How does an antibody grip a surface where charged side chains crowd right up against greasy ones? Burying the hydrophobic parts pays, but stripping water from a charge is costly unless a partner is waiting. That is the problem posed by a patch of helix and loop on an ABC transporter domain-containing protein from Pythium insidiosum. All the structures and binding effects here are computed, and none has been measured.

The target: MLFSGTLRFNMDPFNEKNDAELWDVLKKVHLYDVVQRWGCGLEYEIAEKGENLSVGQRQLLCIARALIRESKLWRQ

The starting antibody Fv: VH: EVKLLESGPGLVQPSQTLSLTCTVSGFSLTDFAVSWVRQPPGKGLEWIAAIYGKGGKDYNSALKSRLSINRDTSKSQVFLKMNSLQTEDTAIYFCTRHGVIGAFDYWGPGTMVTVSS VL: DIQMTQSPPSLSASLGDKVTITCQASQDILKNLAWYQQKPGKAPRQLIRYAYKLDLGTPSRFSGSGSGRDFSFSISNVASEDIASYYCLQAEPPYTFGAGTKLEIK

Backbone model:
Amino acid sequence: MLFSGTLRFNMDPFNEKNDAELWDVLKKVHLYDVVQRWGCGLEYEIAEKGENLSVGQRQLLCIARALIRESKLWRQ
Amino acid sequence: EVKLLESGPGLVQPSQTLSLTCTVSGFSLTDFAVSWVRQPPGKGLEWIAAIYGKGGKDYNSALKSRLSINRDTSKSQVFLKMNSLQTEDTAIYFCTRHGVIGAFDYWGPGTMVTVSS
Amino acid sequence: DIQMTQSPPSLSASLGDKVTITCQASQDILKNLAWYQQKPGKAPRQLIRYAYKLDLGTPSRFSGSGSGRDFSFSISNVASEDIASYYCLQAEPPYTFGAGTKLEIK
Repeated sequence: MLFSGTLRFNMDPFNEKNDAELWDVLKKVHLYDVVQRWGCGLEYEIAEKGENLSVGQRQLLCIARALIRESKLWRQ
Repeated sequence: EVKLLESGPGLVQPSQTLSLTCTVSGFSLTDFAVSWVRQPPGKGLEWIAAIYGKGGKDYNSALKSRLSINRDTSKSQVFLKMNSLQTEDTAIYFCTRHGVIGAFDYWGPGTMVTVSS
Repeated sequence: DIQMTQSPPSLSASLGDKVTITCQASQDILKNLAWYQQKPGKAPRQLIRYAYKLDLGTPSRFSGSGSGRDFSFSISNVASEDIASYYCLQAEPPYTFGAGTKLEIK
């Protein structure tokens, strides 16, 4: 589920990754090219429930969030 | 404070190349995209080109063959070149910053370019 | 490329009127549409982003609505300072403006 806020917040709500890591995750989920054209990149505003994104984009963002959380578990 | 300022030659002759500079402050070109938009006298707005924070570029399809957009991020400058100028290229040229929802939130005052022999 | 059809090309209104301007996109653009005001001799000013969200400093008598292909912009209680040209912008590259609507007070 996506929330009103920045793309950065929706991907990494606990602010645990740096910008390079976030862009790498966007590459892995095939959103890099789209996001870099949004004009303000990671600061792009996500509408409530992701209404300003396509269904496929919303799904790929949820996968990106999950990948970020999985990498946290491995650093322990 | 976010600011954008265009500079250019004012008067140019047909067939020559237009070179415009947009100098920005209050934000980094690596964080925000900048576009050029033009407006012929008495007419509407026409988007021309964009350069994005990661260096990607997009051009107006009808003008693409004559356009080049570039930047120098260390000098906070965005450059537009337009080849093979014609009188219908006479317009005010604006540079503008892309906002958080992809629309243009800050604009320069524009610079007038007249293409005339 | 996405074409934007803006109507009407001009409007004449009395002070206090409500006026409505429309834009139609040639394909679905979700809510990726902005509205701009341009006074003579000035740069455009963004009034509304994401079809309905008023930017900071936009008076509440301005409103926007719509999604998909059909969008509306309204000014309630038109004032003399609203004399301007108004443009919609579809905010996906390659970006496209509507042709504009010139508002005059009669």

H: and L: mark the binder's heavy and light chains, each numbered sequentially, and residues without a prefix belong to the target. Every step edits the best design so far, called the reference.

In the starting model, CDR-H2 meets the helix around Gln36 and Arg37. The backbones of H:Ala33 and H:Val100 hydrogen-bond to those of Gly39 and Glu45, while the light chain offers positive charges to Glu45 and Glu51.

Step 1 pairs H:G102E with L:L30I. H:Gly102, in CDR-H3, grazes Trp38 and Tyr44, and L:Leu30, in CDR-L1, rests on Leu53. The variant is predicted to be a far worse binder than the reference. It has no reliable pose. A glutamate may be hard to fit beside those aromatic rings, but the edits cannot be separated.

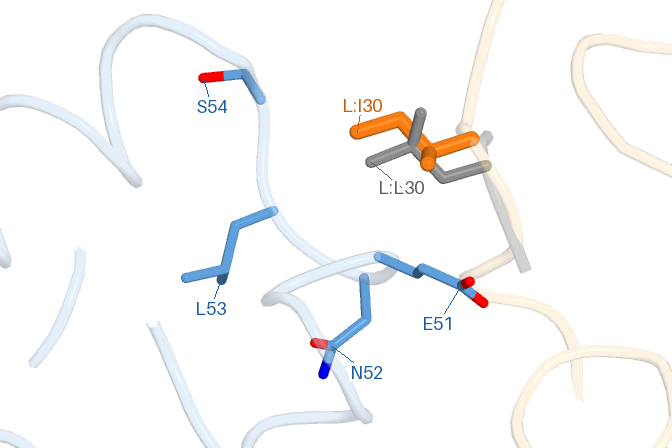
L:L30I near Glu51, Asn52, Leu53 and Ser54, with the old side chain gray, the new one orange and the target's residues blue. Dashes in these pictures mark polar contacts in a single prediction; a bond that most other predictions lack is treated as absent in the text.

Step 2 tries H:D58E and H:G99S. H:Asp58, in CDR-H2, lies against Arg37 and forms a salt bridge with it, while H:Gly99, in CDR-H3, brushes Trp38 and Cys40. These edits likely make the binder looser. The model cannot place it with confidence. Glutamate keeps the charge but may overreach, or serine may crowd the glycine's spot.

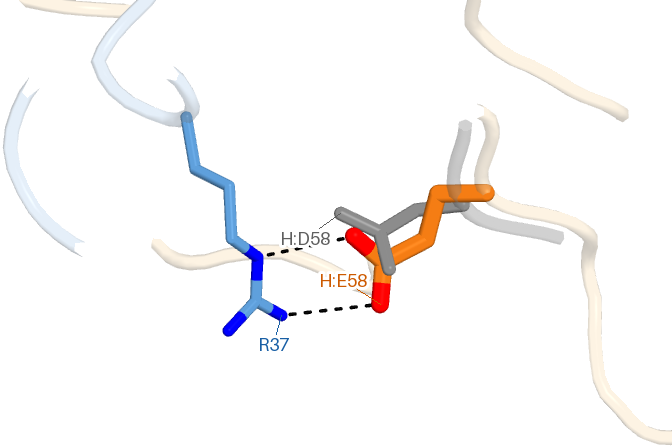
H:D58E beside Arg37.

Step 3, L:Y95F, removes the hydroxyl from a CDR-L3 tyrosine that just reaches Arg37. Affinity probably stays level with the reference, and the edit is not kept. The phenylalanine makes no lasting target contact, which suggests that the original touch contributes little.

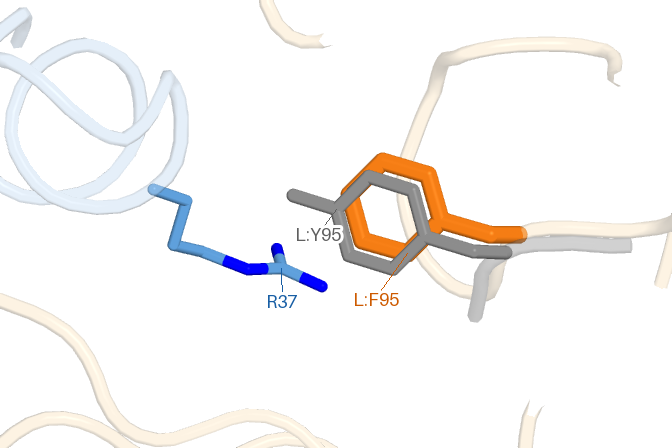
L:Y95F near Arg37.

Step 4 combines H:F32Y and H:I101L. H:Phe32, in CDR-H1, sits against Cys40, and H:Ile101, in CDR-H3, against Glu45. With both in place, predicted binding is about the same, so the reference stands. Each new residue keeps its predecessor's partner, as might be expected of conservative swaps. CDR-H2 gains contact with Tyr32 and hydrogen bonds to Gln36, but L:Leu30 leaves Leu53, and these shifts may offset each other.

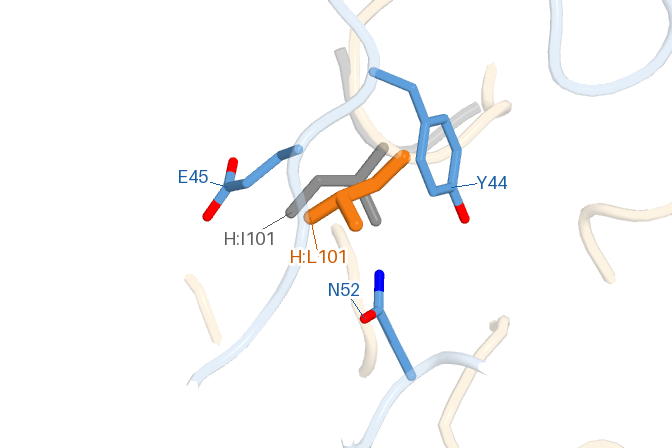
H:I101L with Tyr44, Glu45 and Asn52.

Step 5 makes L:L30Y and L:R49A, changing the leucine on Leu53 and a framework arginine that pairs with Glu45. Following these edits, computed binding is sharply reduced. No dependable pose emerges. Alanine cannot form the salt bridge and tyrosine needs more room than leucine, so either could be responsible.

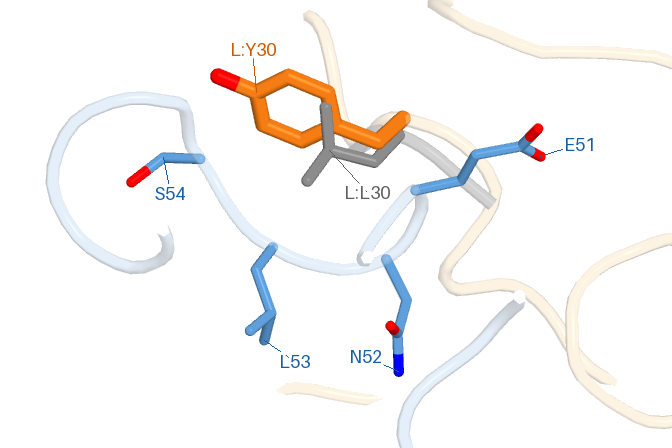
L:L30Y, laid onto the earlier design's pose, near Glu51, Asn52, Leu53 and Ser54.

Step 6 brings H:D31G, L:N32D and L:K53F. H:Asp31 skims Gly39 and Cys40, L:Asn32 skims Tyr44 and Asn52, and L:Lys53, in CDR-L2, forms a salt bridge with Glu45. The variant is modelled as a much worse binder than the reference. Its placement is uncertain. The light chain loses a positive charge and gains a negative one, plausibly a poor match for this acidic loop.

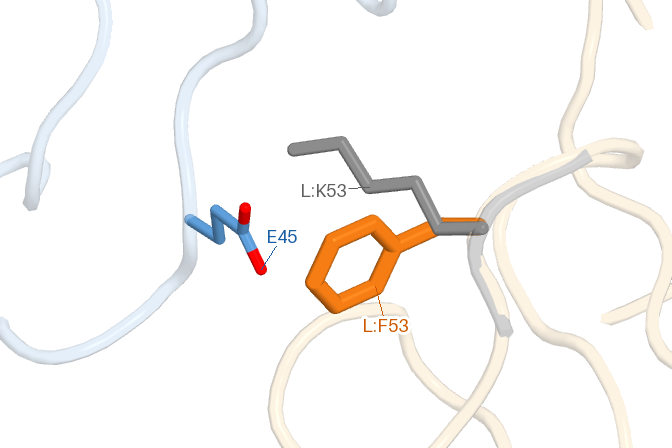
L:K53F, laid onto the earlier design's pose, beside Glu45.

Step 7 is H:Y52H, at a CDR-H2 tyrosine that leans on Arg37. The edit likely loosens binding relative to the reference. The pose becomes doubtful, so the explanation is tentative: tyrosine's broad, electron-rich ring is a good partner for arginine, and the smaller histidine may cover it less well.

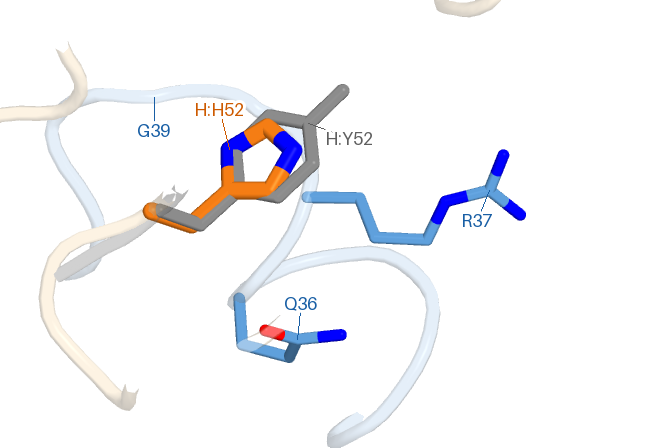
H:Y52H with Gln36, Arg37 and Gly39.

Step 8, L:R49K, returns to the arginine paired with Glu45. Affinity probably holds at the level of the reference, which stays unchanged. The lysine keeps the charge but finds no steady partner on the target. This salt bridge therefore looks dispensable, perhaps because L:Lys53 also serves Glu45.

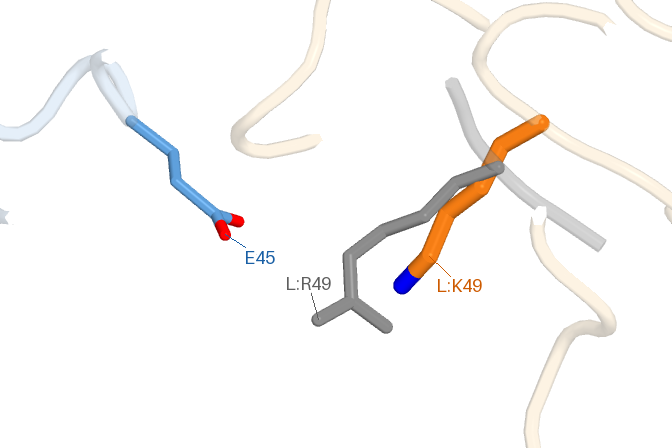
L:R49K near Glu45.

Step 9 tests H:D31G alone, at the CDR-H1 aspartate that skims Gly39 and Cys40. Predicted binding is about the same as for the reference, and the edit is set aside. Glycine keeps the same faint touch, so the side chain seems to add little. That points to the light-chain edits as the likelier trouble in step 6.

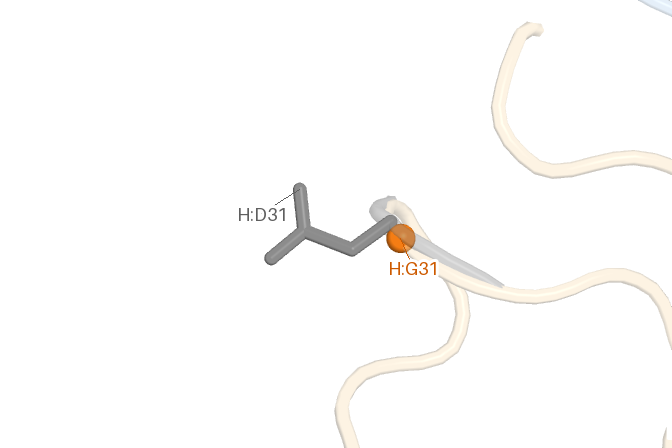
H:D31G, with no target residue close enough to be drawn.

Step 10 joins H:F32W and H:G56L. H:Phe32 rests on Cys40, and H:Gly56, in CDR-H2, hardly reaches Gln36. Following these edits, computed binding is greatly enhanced, and the variant becomes the reference.

Tryptophan stays on Cys40, while leucine spreads over Asp33, Gln36 and Arg37. The backbones of H:Lys54, H:Gly55 and H:Leu56 hydrogen-bond to Gln36, and H:Lys54 reaches Tyr32. Meanwhile L:Leu30 leaves Leu53, and L:Tyr50 gives up Ala47 and its hydrogen bond to Asn52. Even charged and polar side chains have hydrocarbon stems, and covering them with leucine is a plausible source of the gain, though tryptophan may share the credit.

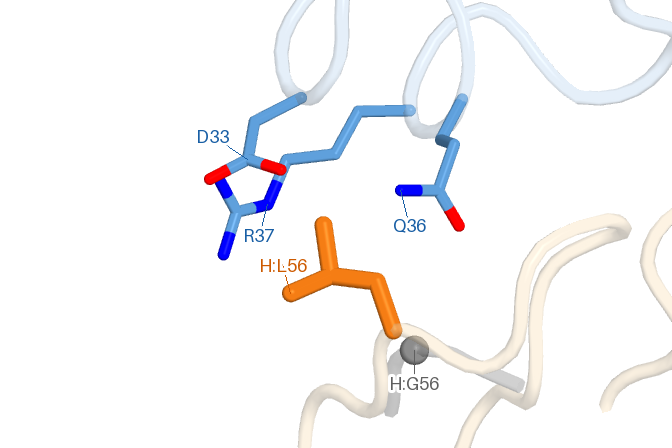
H:G56L with Asp33, Gln36 and Arg37.

Step 11 applies H:G53A and L:K53M. H:Gly53, in CDR-H2, grazes Gln36, and L:Lys53 pairs with Glu45. The variant is expected to be a far worse binder than the new reference. Alanine still only grazes Gln36, while methionine has no stable target contact. Methionine resembles lysine in shape but lacks its charge, making the missing salt bridge the leading suspect.

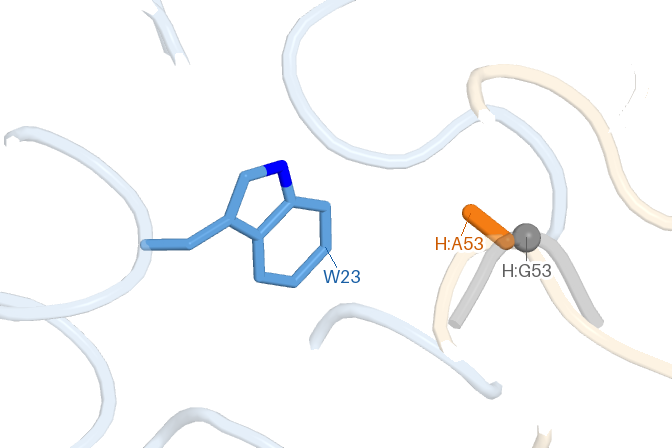
H:G53A near Trp23.

Step 12 tries H:L56V with L:P93K. H:Leu56 covers Asp33, Gln36 and Arg37, and L:Pro93, in CDR-L3, also rests on Arg37. The pair likely makes the binder much looser. No trustworthy pose results. Valine has less reach than leucine, and lysine would put a positive charge beside an arginine, so both are possible causes.

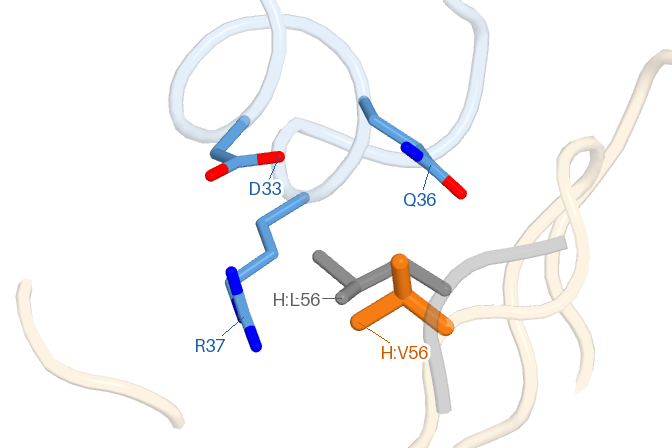
H:L56V with Asp33, Gln36 and Arg37.

Step 13 exchanges tyrosines for leucines with H:Y52L and L:Y50L. H:Tyr52 now lies against Gln36 and Arg37, and L:Tyr50, in CDR-L2, against Asn52. Affinity probably sinks far below the reference.

L:Leu50 touches Glu45, Ala47 and Asn52, and CDR-L1 gains packing on Glu51 and Leu53. However, H:Leu52 holds only Arg37, H:Lys54 and H:Gly55 lose their hydrogen bonds to Gln36, and H:Leu56 slips off Asp33. Extra light-chain contact apparently cannot make up for a poorer fit on the helix.

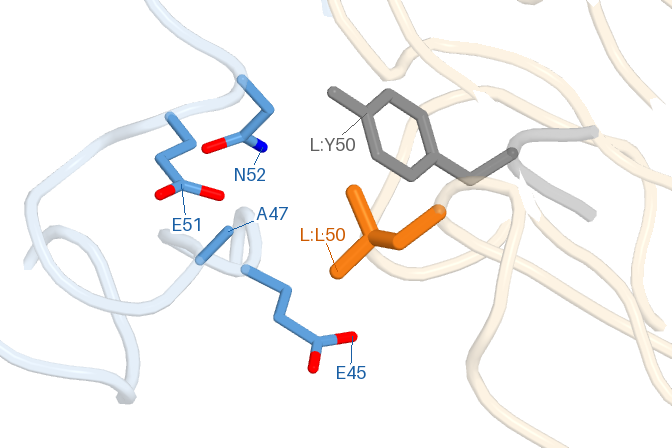
L:Y50L with Glu45, Ala47, Glu51 and Asn52.

Step 14 makes H:W32F, H:L56E and H:V100L. H:Trp32 touches Cys40 and H:Leu56 covers the helix, while H:Val100 sits against Cys40 and Glu45, bonding to the latter's backbone. With these in place, predicted binding is far weaker. The model finds no convincing pose. Glutamate could be repelled by Asp33, but the smaller ring at H:32 and the bulkier residue at H:100 may also matter.

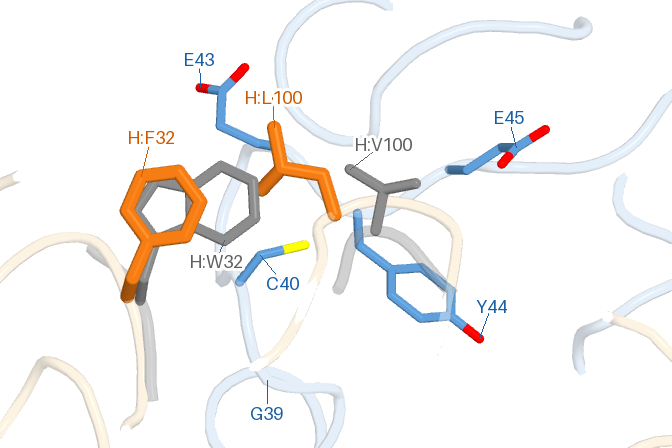
H:V100L and H:W32F, laid onto the earlier design's pose, with Gly39, Cys40, Glu43, Tyr44 and Glu45.

Step 15 is H:G99L, at the glycine that brushes Trp38 and Cys40. Following this edit, computed binding is steeply reduced. The leucine itself makes only glancing contact, but its neighbors shift. H:Val100 and H:Ile101 pick up Tyr44, and the latter also meets Trp38. H:Val100 loses Cys40 and its backbone bond to Glu45, and H:Ala33 stops packing against Gly39. Glycine probably lets CDR-H3 take the shape that these contacts require, which would also fit step 2.

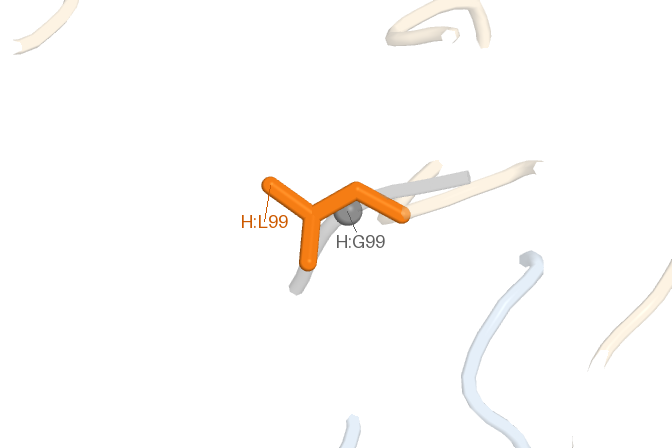
H:G99L, with no target residue near enough to be drawn.

Step 16 combines H:G53I, H:I101L and H:D105S. H:Gly53 grazes Gln36, H:Ile101 now only brushes Tyr44 and Glu45, and H:Asp105 has no steady target contact. The variant is predicted to be a better binder, and all three edits enter the reference.

Isoleucine reaches Trp23, leucine settles on Glu45, and serine stays clear of the target. H:Val100 stops packing on Glu45, and L:Arg49 loses its salt bridge. A hydrophobic side chain against the tryptophan ring is an appealing explanation, though the edit is not isolated. The room for isoleucine also argues against crowding by alanine in step 11.

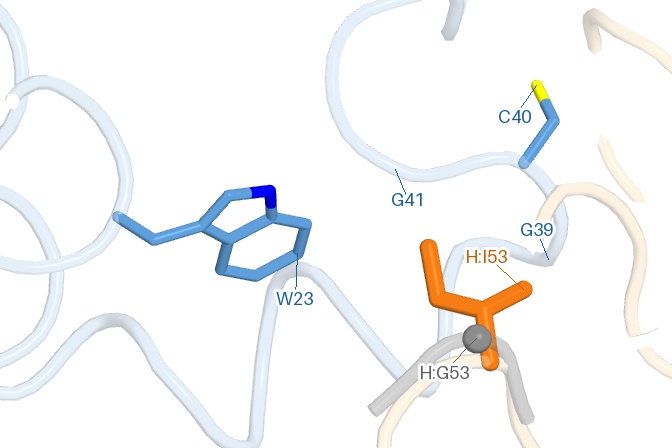
H:G53I with Trp23, Gly39, Cys40 and Gly41.

Step 17, L:Y95V, revisits the tyrosine that just reaches Arg37. The edit likely makes the binder tighter, and it is carried forward. Valine has no lasting target contact, just like the phenylalanine in step 3, so the contacts do not explain the gain.

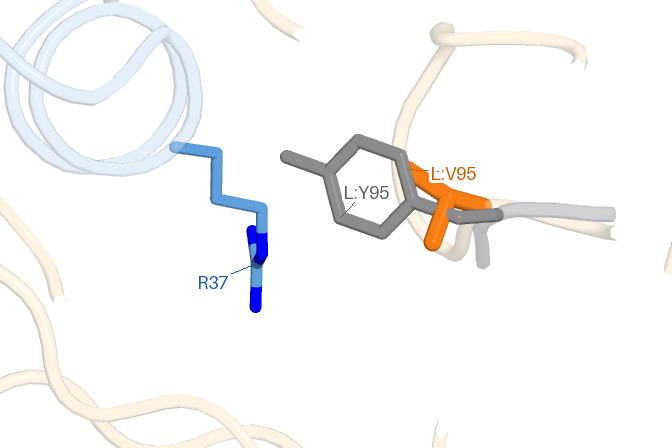
L:Y95V near Arg37.

That variant is the best overall. It carries H:F32W, H:G53I, H:G56L, H:I101L, H:D105S and L:Y95V, has a confidently modelled interface, and is predicted to bind far better than the start.

Its sequence: VH: EVKLLESGPGLVQPSQTLSLTCTVSGFSLTDWAVSWVRQPPGKGLEWIAAIYIKGLKDYNSALKSRLSINRDTSKSQVFLKMNSLQTEDTAIYFCTRHGVLGAFSYWGPGTMVTVSS VL: DIQMTQSPPSLSASLGDKVTITCQASQDILKNLAWYQQKPGKAPRQLIRYAYKLDLGTPSRFSGSGSGRDFSFSISNVASEDIASYYCLQAEPPVTFGAGTKLEIK

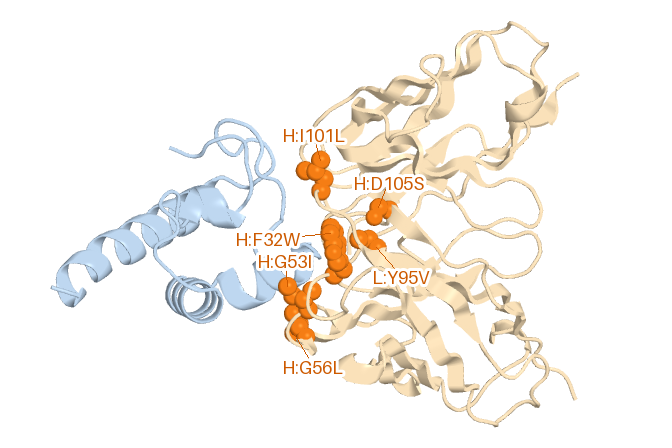
The whole final complex, with the target pale blue, the binder pale orange and the side chains that differ from the start as orange spheres.

So what does this target want? The predictions favor a CDR-H2 that hugs the helices, with tyrosine at H:52 against Gln36 and Arg37, isoleucine at H:53 on Trp23, and leucine at H:56 across Asp33, Gln36 and Arg37. The backbone from H:54 to H:56 supplies hydrogen bonds to Gln36, and aspartate at H:58 and proline at L:93 complete the setting for Arg37.

Along the target's loop, they favor an aromatic residue at H:32 on Cys40, glycine at H:99, and intact backbone bonds from H:Ala33 to Gly39 and H:Val100 to Glu45. Lysine at L:53 appears to be the useful partner for Glu45, while the bridge from L:49 seems optional. At L:95, valine is preferred to an aromatic ring.

The predictions argue most directly against bulk at H:99 and histidine at H:52. With less certainty, since the edits come in groups, they also discourage neutralizing L:53, putting a positive charge beside Arg37, shortening or charging H:56, and adding acids at H:102 or L:32.